# Side-chain swaps in a minibinder against a TIGR02301 family protein

The target is a TIGR02301 family protein from Caulobacteraceae, or possibly one domain of it. Its site is mostly helical and mixes hydrophobic side chains, glycines and polar groups.

Target sequence: MIGLLIAAILATQASAGPSPDDAQAQGQAALEGMTKIFTTLGSCERHFTPEQVKGVKRGFTPAAGQAPTPLQAHIAGAYERGKADTSLSAPVCQEMMRLLAEQKKR

Starting binder, 79 residues in three helices: SDDEAEKKYQVFMILAEITEELFDYVVDALASPSSKEAEKAFKKLEKKHKKILKLFAKLDKLLDNEKDEKKLEKLLAKA

Predicted structure:
Amino acid sequence: MIGLLIAAILATQASAGPSPDDAQAQGQAALEGMTKIFTTLGSCERHFTPEQVKGVKRGFTPAAGQAPTPLQAHIAGAYERGKADTSLSAPVCQEMMRLLAEQKKR
Amino acid sequence: SDDEAEKKYQVFMILAEITEELFDYVVDALASPSSKEAEKAFKKLEKKHKKILKLFAKLDKLLDNEKDEKKLEKLLAKA
């Protein structure tokens, strides 16, 4: 649901030209949503193929020879915390992937 | 100050852009087939990956002083 939440926030800001305080609230919401998505992706890692896992992790892996930025480290931490939660079944993870793909089309 | 407000606005705009590009990237990465038929999809995925790396670097450059890094770290701790 992170993409839908962020898209709605960005669309509102673009229309209104938000104040710095409004942008802060929306940026915080976007960050919280991103954290939830990567936590959930971590919880689903064991149901992904090795190629899918590699592809997802590249999204927050620093370029070769570079240290992680604070944001990259945060996302990696959320993903690793998600891996400790083994309660999500393969069908639930497949449905999550389907919902993410549906949000992208919108 | 006005300079601080503009930097904060730019930081949050870049955070939103990173989030959107990461979401788009992850959807493609999870959908990517492992077959050679997907070479066009693989090239598109690599292009999105390079864009994401540039956005992370752009955010890091905006936070090149201790005060702004501490503000981001406080946001990250809440998330």

None of these binders has been made or assayed, so all structures and outcomes are predictions. Each variant is built from and compared with the template, the best design so far. Residues belong to the binder unless marked as the target's.

## Histidine in place of Phe12, glutamate in place of Asp28

Problem: What do a polar ring and a longer acid do in helix 1?

Solution: Predicted binding is about the same, so the template stays. His12 covers target Ala23, Gln24 and Gly27 as phenylalanine does, and Glu28 preserves the salt bridge to target Lys104.

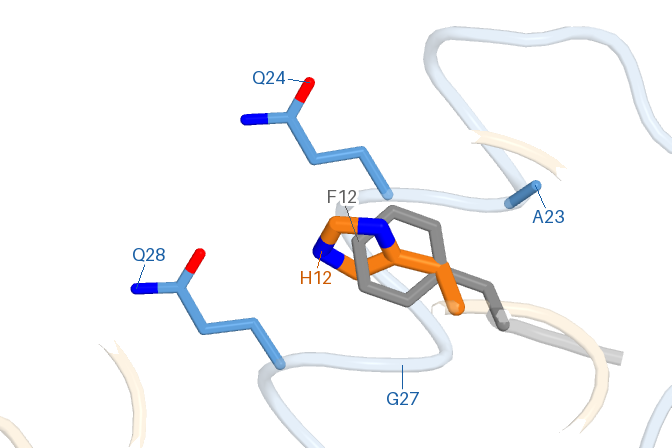
Histidine (orange) in place of Phe12 (gray), with target Ala23, Gln24 and Gly27 in blue. Each close-up shows one of several predicted models, with close polar atoms joined by dashes; the text goes by what most predictions agree on, which may be fewer bonds.

## Isoleucine in place of Leu22

Problem: Does branching matter at this helix 1 position?

Solution: Predicted affinity is lower. Isoleucine keeps target Met34 and Phe38 but loses target Gly59, suggesting that leucine's shape fits better.

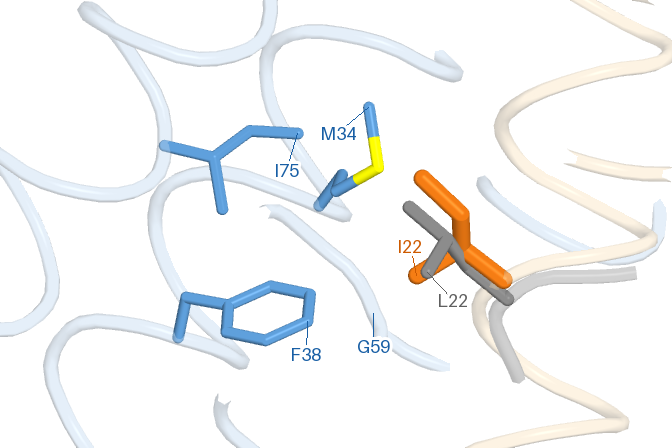
Isoleucine in place of Leu22, with target Met34, Phe38 and Gly59.

## Threonine in place of Tyr25, tryptophan in place of Lys48

Problem: What if helix 1 gives up a ring and helix 2 receives one?

Solution: Predicted binding is far weaker. In the template, Tyr25 hydrogen-bonds to the backbone of target Gly55, and Lys48 lies near the like-charged target Lys104. The variant cannot be placed reliably, so its contacts are unknown.

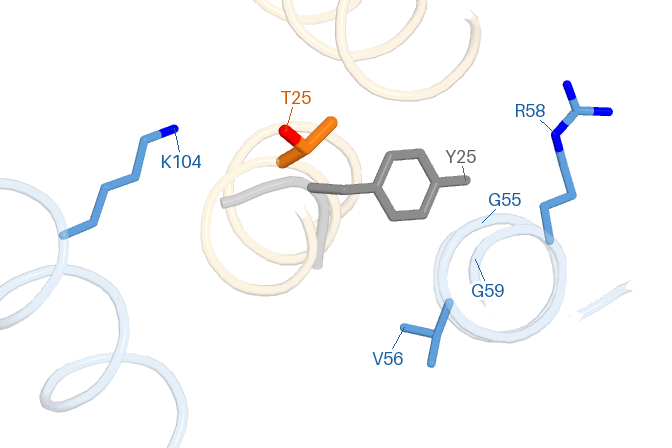
Threonine in place of Tyr25, overlaid on the template's pose, with target Gly55, Arg58 and Gly59.

## Glycine in place of Thr19, asparagine in place of Ala79

Problem: How does a helix 1 glycine fare alongside a polar final residue?

Solution: Predicted affinity is higher, and both swaps enter the template. Thr19 rests on target Met34, whereas Gly19 only grazes it, and Leu15 and Ile18 gain contacts, perhaps because the helix settles closer. Asn79 keeps target Leu31 and trades target Glu32 for Thr35. Either swap could be responsible.

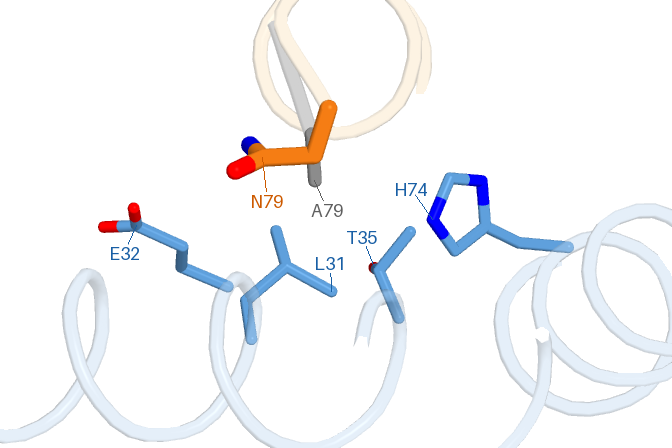
Asparagine in place of Ala79, with target Leu31, Glu32 and Thr35.

## Glycine in place of Phe12

Problem: What happens without this side chain?

Solution: The variant scores level with the template and is not kept. Packing against target Ala23, Gln24 and Gly27 nearly vanishes, though a new salt bridge from Lys8 to target Asp21 may compensate.

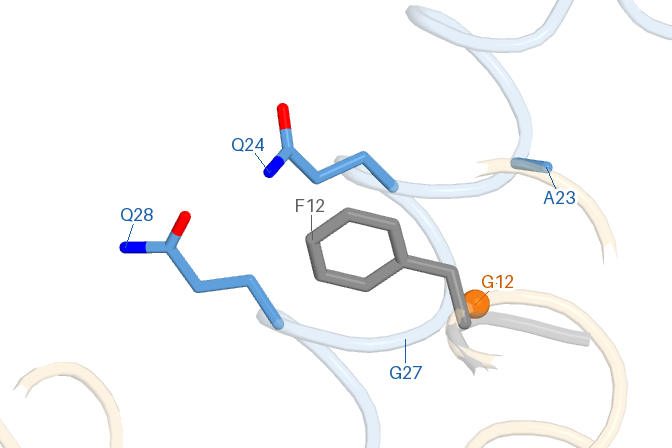
Glycine in place of Phe12, with target Ala23, Gln24 and Gly27.

## Glutamate in place of Val26, methionine in place of Leu75

Problem: What comes of a charge in helix 1 and a flexible side chain in helix 3?

Solution: Predicted affinity hardly moves, and the template stands. Glu26 keeps target Phe38 and exchanges target Leu41 for Val56, while Met75 holds target Leu31 but loses Gln28. These contacts do not explain why a charge is tolerated among hydrophobic neighbours.

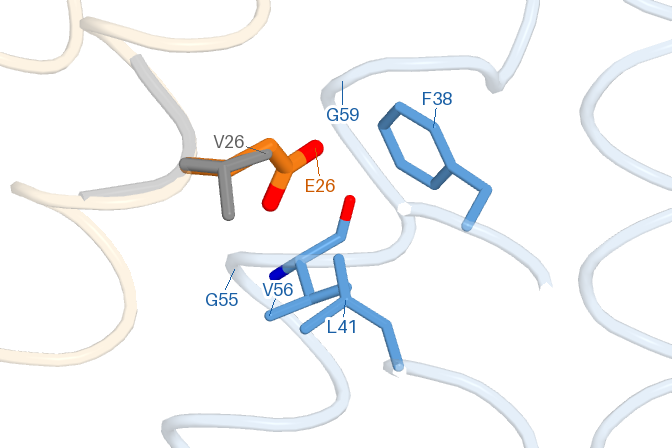
Glutamate in place of Val26, with target Phe38, Leu41 and Val56.

## Threonine in place of Phe12

Problem: How does a small, branched alcohol compare with the ring?

Solution: It scores below the template. Thr12 hydrogen-bonds to the backbone of target Ala23 but loses target Gln24, and Met13 and Ile18 also shed contacts. Since glycine is tolerated, the likelier cause is branching next to the helical backbone rather than lost bulk.

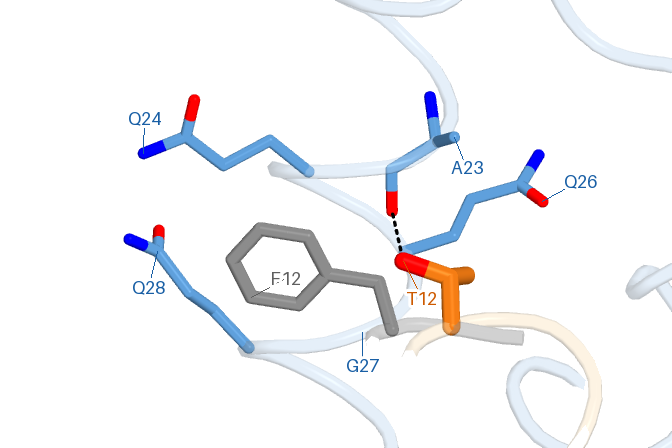
Threonine in place of Phe12, with target Ala23, Gln24 and Gly27.

## Leucine in place of Phe23, glycine in place of Tyr25

Problem: What follows from removing two rings from helix 1?

Solution: Predicted affinity is far lower. Leu23 keeps target Leu100 and gains Leu10 but leaves Gln103 and Lys104. Gly25 loses tyrosine's hydrogen bond and its packing over target Gly55 and Gly59, whose exposed backbone probably suits a flat ring.

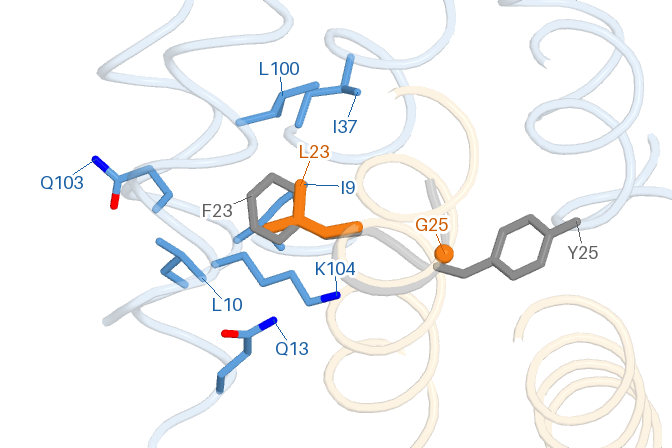
Leucine in place of Phe23 and glycine in place of Tyr25, with target Leu10, Leu100 and Lys104.

## Asparagine in place of Lys8, phenylalanine in place of Leu72

Problem: What do an amide in helix 1 and a ring in helix 3 change?

Solution: Predicted binding is stronger, and this variant becomes the template. Leu72 only brushes target Pro70, while Phe72 lies against target Pro70 and Leu71. Asn8 drops lysine's faint contact with target Gln24. The added hydrophobic packing is a plausible cause, but neither swap is tested alone.

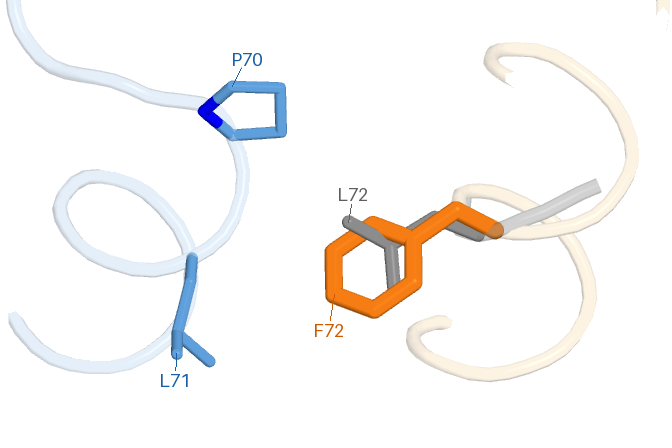
Phenylalanine in place of Leu72, with target Pro70 and Leu71.

## Phenylalanine in place of both Leu22 and Leu76

Problem: How do larger hydrophobic residues fare in helices 1 and 3?

Solution: The variant scores far below the template. Both rings keep the leucines' partners, and Phe22 adds target Phe60, while Phe56 loses target Ile75. Crowding is possible, but the contacts do not account for so large a drop.

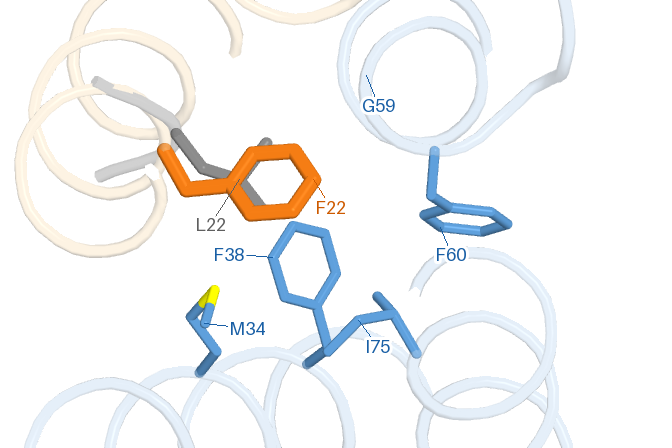
Phenylalanine in place of Leu22, with target Met34, Phe38 and Phe60.

## Isoleucine in place of Ser32

Problem: What does a hydrophobic residue do in the loop after helix 1?

Solution: Predicted affinity is higher, so Ile32 is carried forward. Serine has no lasting partner, whereas isoleucine leans on target Glu51, presumably along its nonpolar carbons. Nearby, Ala29, Leu30 and Phe42 gain contacts, suggesting a snugger fit at this end.

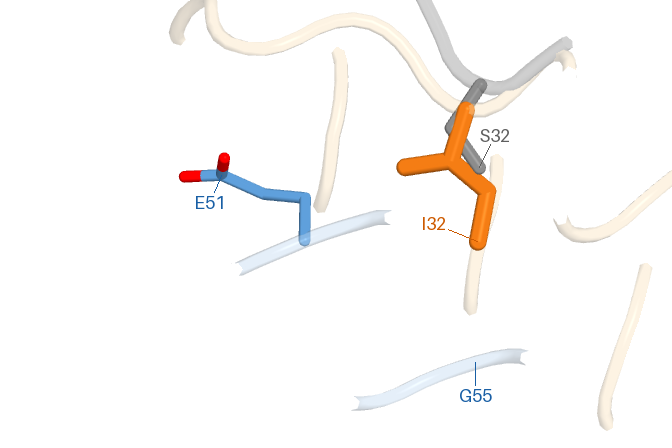
Isoleucine in place of Ser32, with target Glu51 and Gly55.

## Leucine in place of Phe23, alanine in place of Phe56

Problem: What if helices 1 and 2 each lose a ring?

Solution: Predicted binding is essentially unchanged, and the template remains. Leu23 still meets target Leu100 and Gln103, while Ala56 lets go of target Leu71, Gln72 and Ile75. Tolerance of Leu23 here points to Gly25 as the likely cause of that earlier pair's large loss.

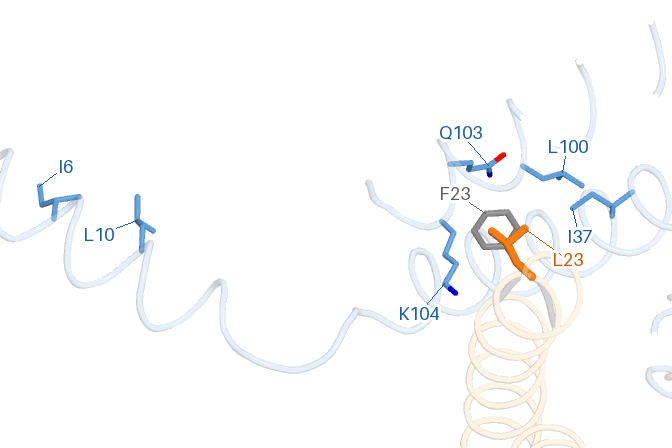
Leucine in place of Phe23, with target Leu100, Gln103 and Lys104.

## Serine in place of Phe12

Problem: How does an unbranched alcohol behave here?

Solution: It scores about even with the template and is set aside. Of the ring's partners, serine retains only target Ala23. This supports the idea that threonine's cost comes from its branch and not its hydroxyl.

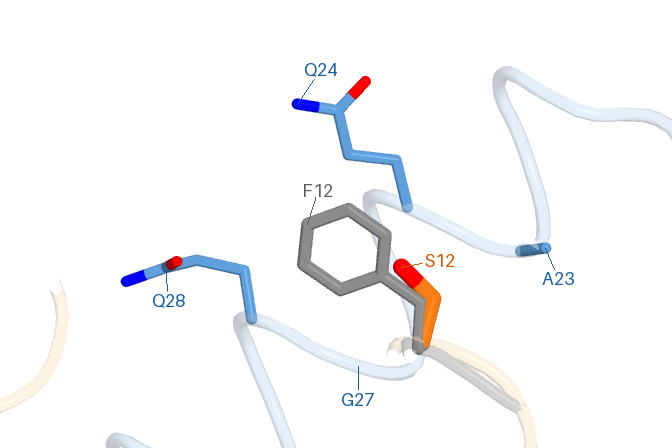
Serine in place of Phe12, with target Ala23, Gln24 and Gly27.

## Histidine in place of Phe56

Problem: Does ring polarity matter in helix 2?

Solution: Predicted affinity stays similar, leaving the template as it is. Histidine keeps target Leu71 and Gln72 but misses Ile75. As with alanine, the lost packing seems dispensable.

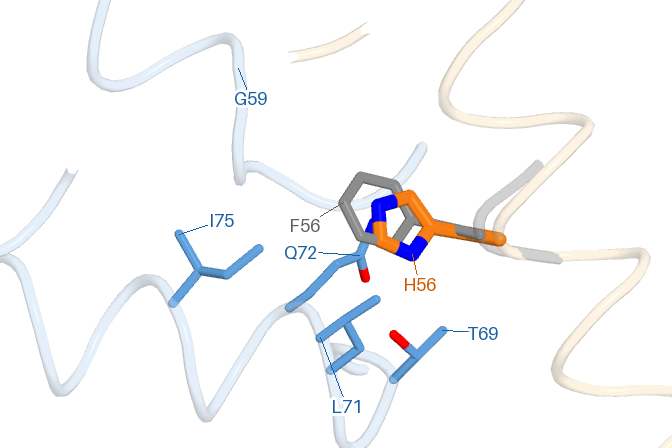
Histidine in place of Phe56, with target Leu71, Gln72 and Ile75.

## Histidine in place of Glu20, tyrosine in place of Asn79

Problem: What do rings in helix 1 and at the chain's end do?

Solution: Predicted binding holds steady, and neither swap is adopted. His20 loses a marginal contact with target Ile9. Tyr79 meets target Leu31 and Glu32 instead of Leu31 and Thr35, suggesting an undemanding position.

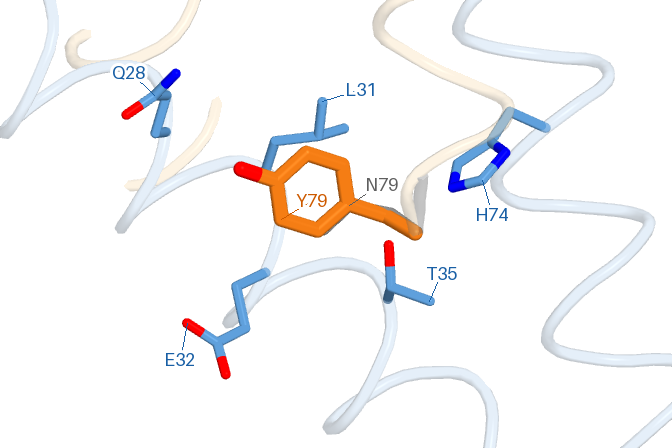
Tyrosine in place of Asn79, with target Leu31, Glu32 and Thr35.

## Aspartate in place of Val27, glycine in place of Leu75

Problem: How do an acid in helix 1 and a glycine in helix 3 fare?

Solution: Predicted binding is weaker. Asp27 forms a salt bridge with target Lys104 but gives up valine's packing against target Leu100 and Ala101, and Gly75 scarcely reaches target Leu31. Lost hydrophobic contact at either position may outweigh the new charge pair.

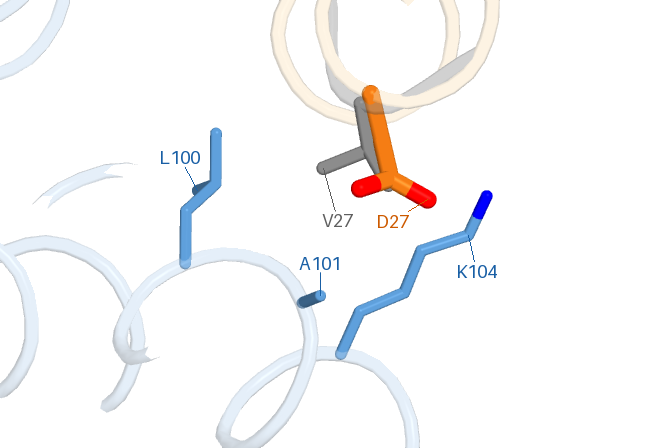
Aspartate in place of Val27, with target Leu100, Ala101 and Lys104.

## Asparagine in place of Phe12, tyrosine in place of Phe23

Problem: What if two helix 1 positions become more polar?

Solution: The variant roughly matches the template and is not retained. Asn12 keeps the ring's partners except target Gln28. Tyr23 loses target Ile6 but hydrogen-bonds to the backbone of target Leu100 and Lys104, which may only replace bonds to water.

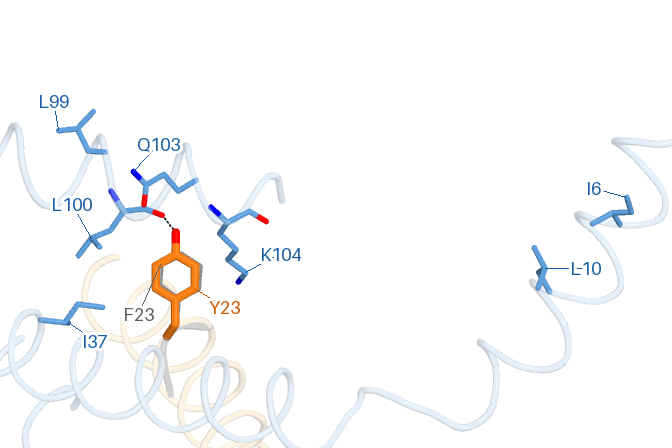
Tyrosine in place of Phe23, with target Leu100, Gln103 and Lys104.

## The final design and what the target wants

The best design carries Asn8, Gly19, Ile32, Phe72 and Asn79. Its predicted binding is far stronger than the starting binder's, and its interface is modelled with confidence.

Final sequence: SDDEAEKNYQVFMILAEIGEELFDYVVDALAIPSSKEAEKAFKKLEKKHKKILKLFAKLDKLLDNEKDEKKFEKLLAKN

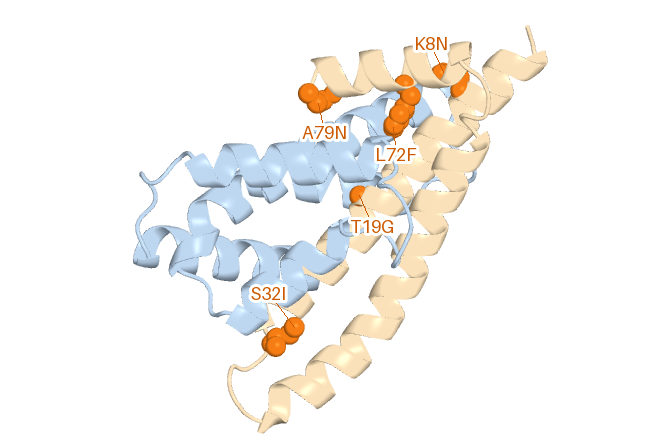
The final complex, with the target pale blue, the binder pale orange and the changed side chains as orange spheres.

The predictions favor an interface built on helix 1, with leucine at position 22 against target Met34 and Phe38, tyrosine at 25 over target Gly55 and Gly59, and probably a hydrophobic residue at 27 beside target Leu100. They also favor isoleucine at loop position 32 and, on the evidence of paired swaps, glycine at 19 and an aromatic ring at 72 against target Pro70 and Leu71.

Positions 12, 23, 56 and 79 accept varied side chains. The predictions disfavor threonine at 12, isoleucine at 22, phenylalanines at 22 and 76 together, aspartate at 27 with glycine at 75, and variants lacking Tyr25.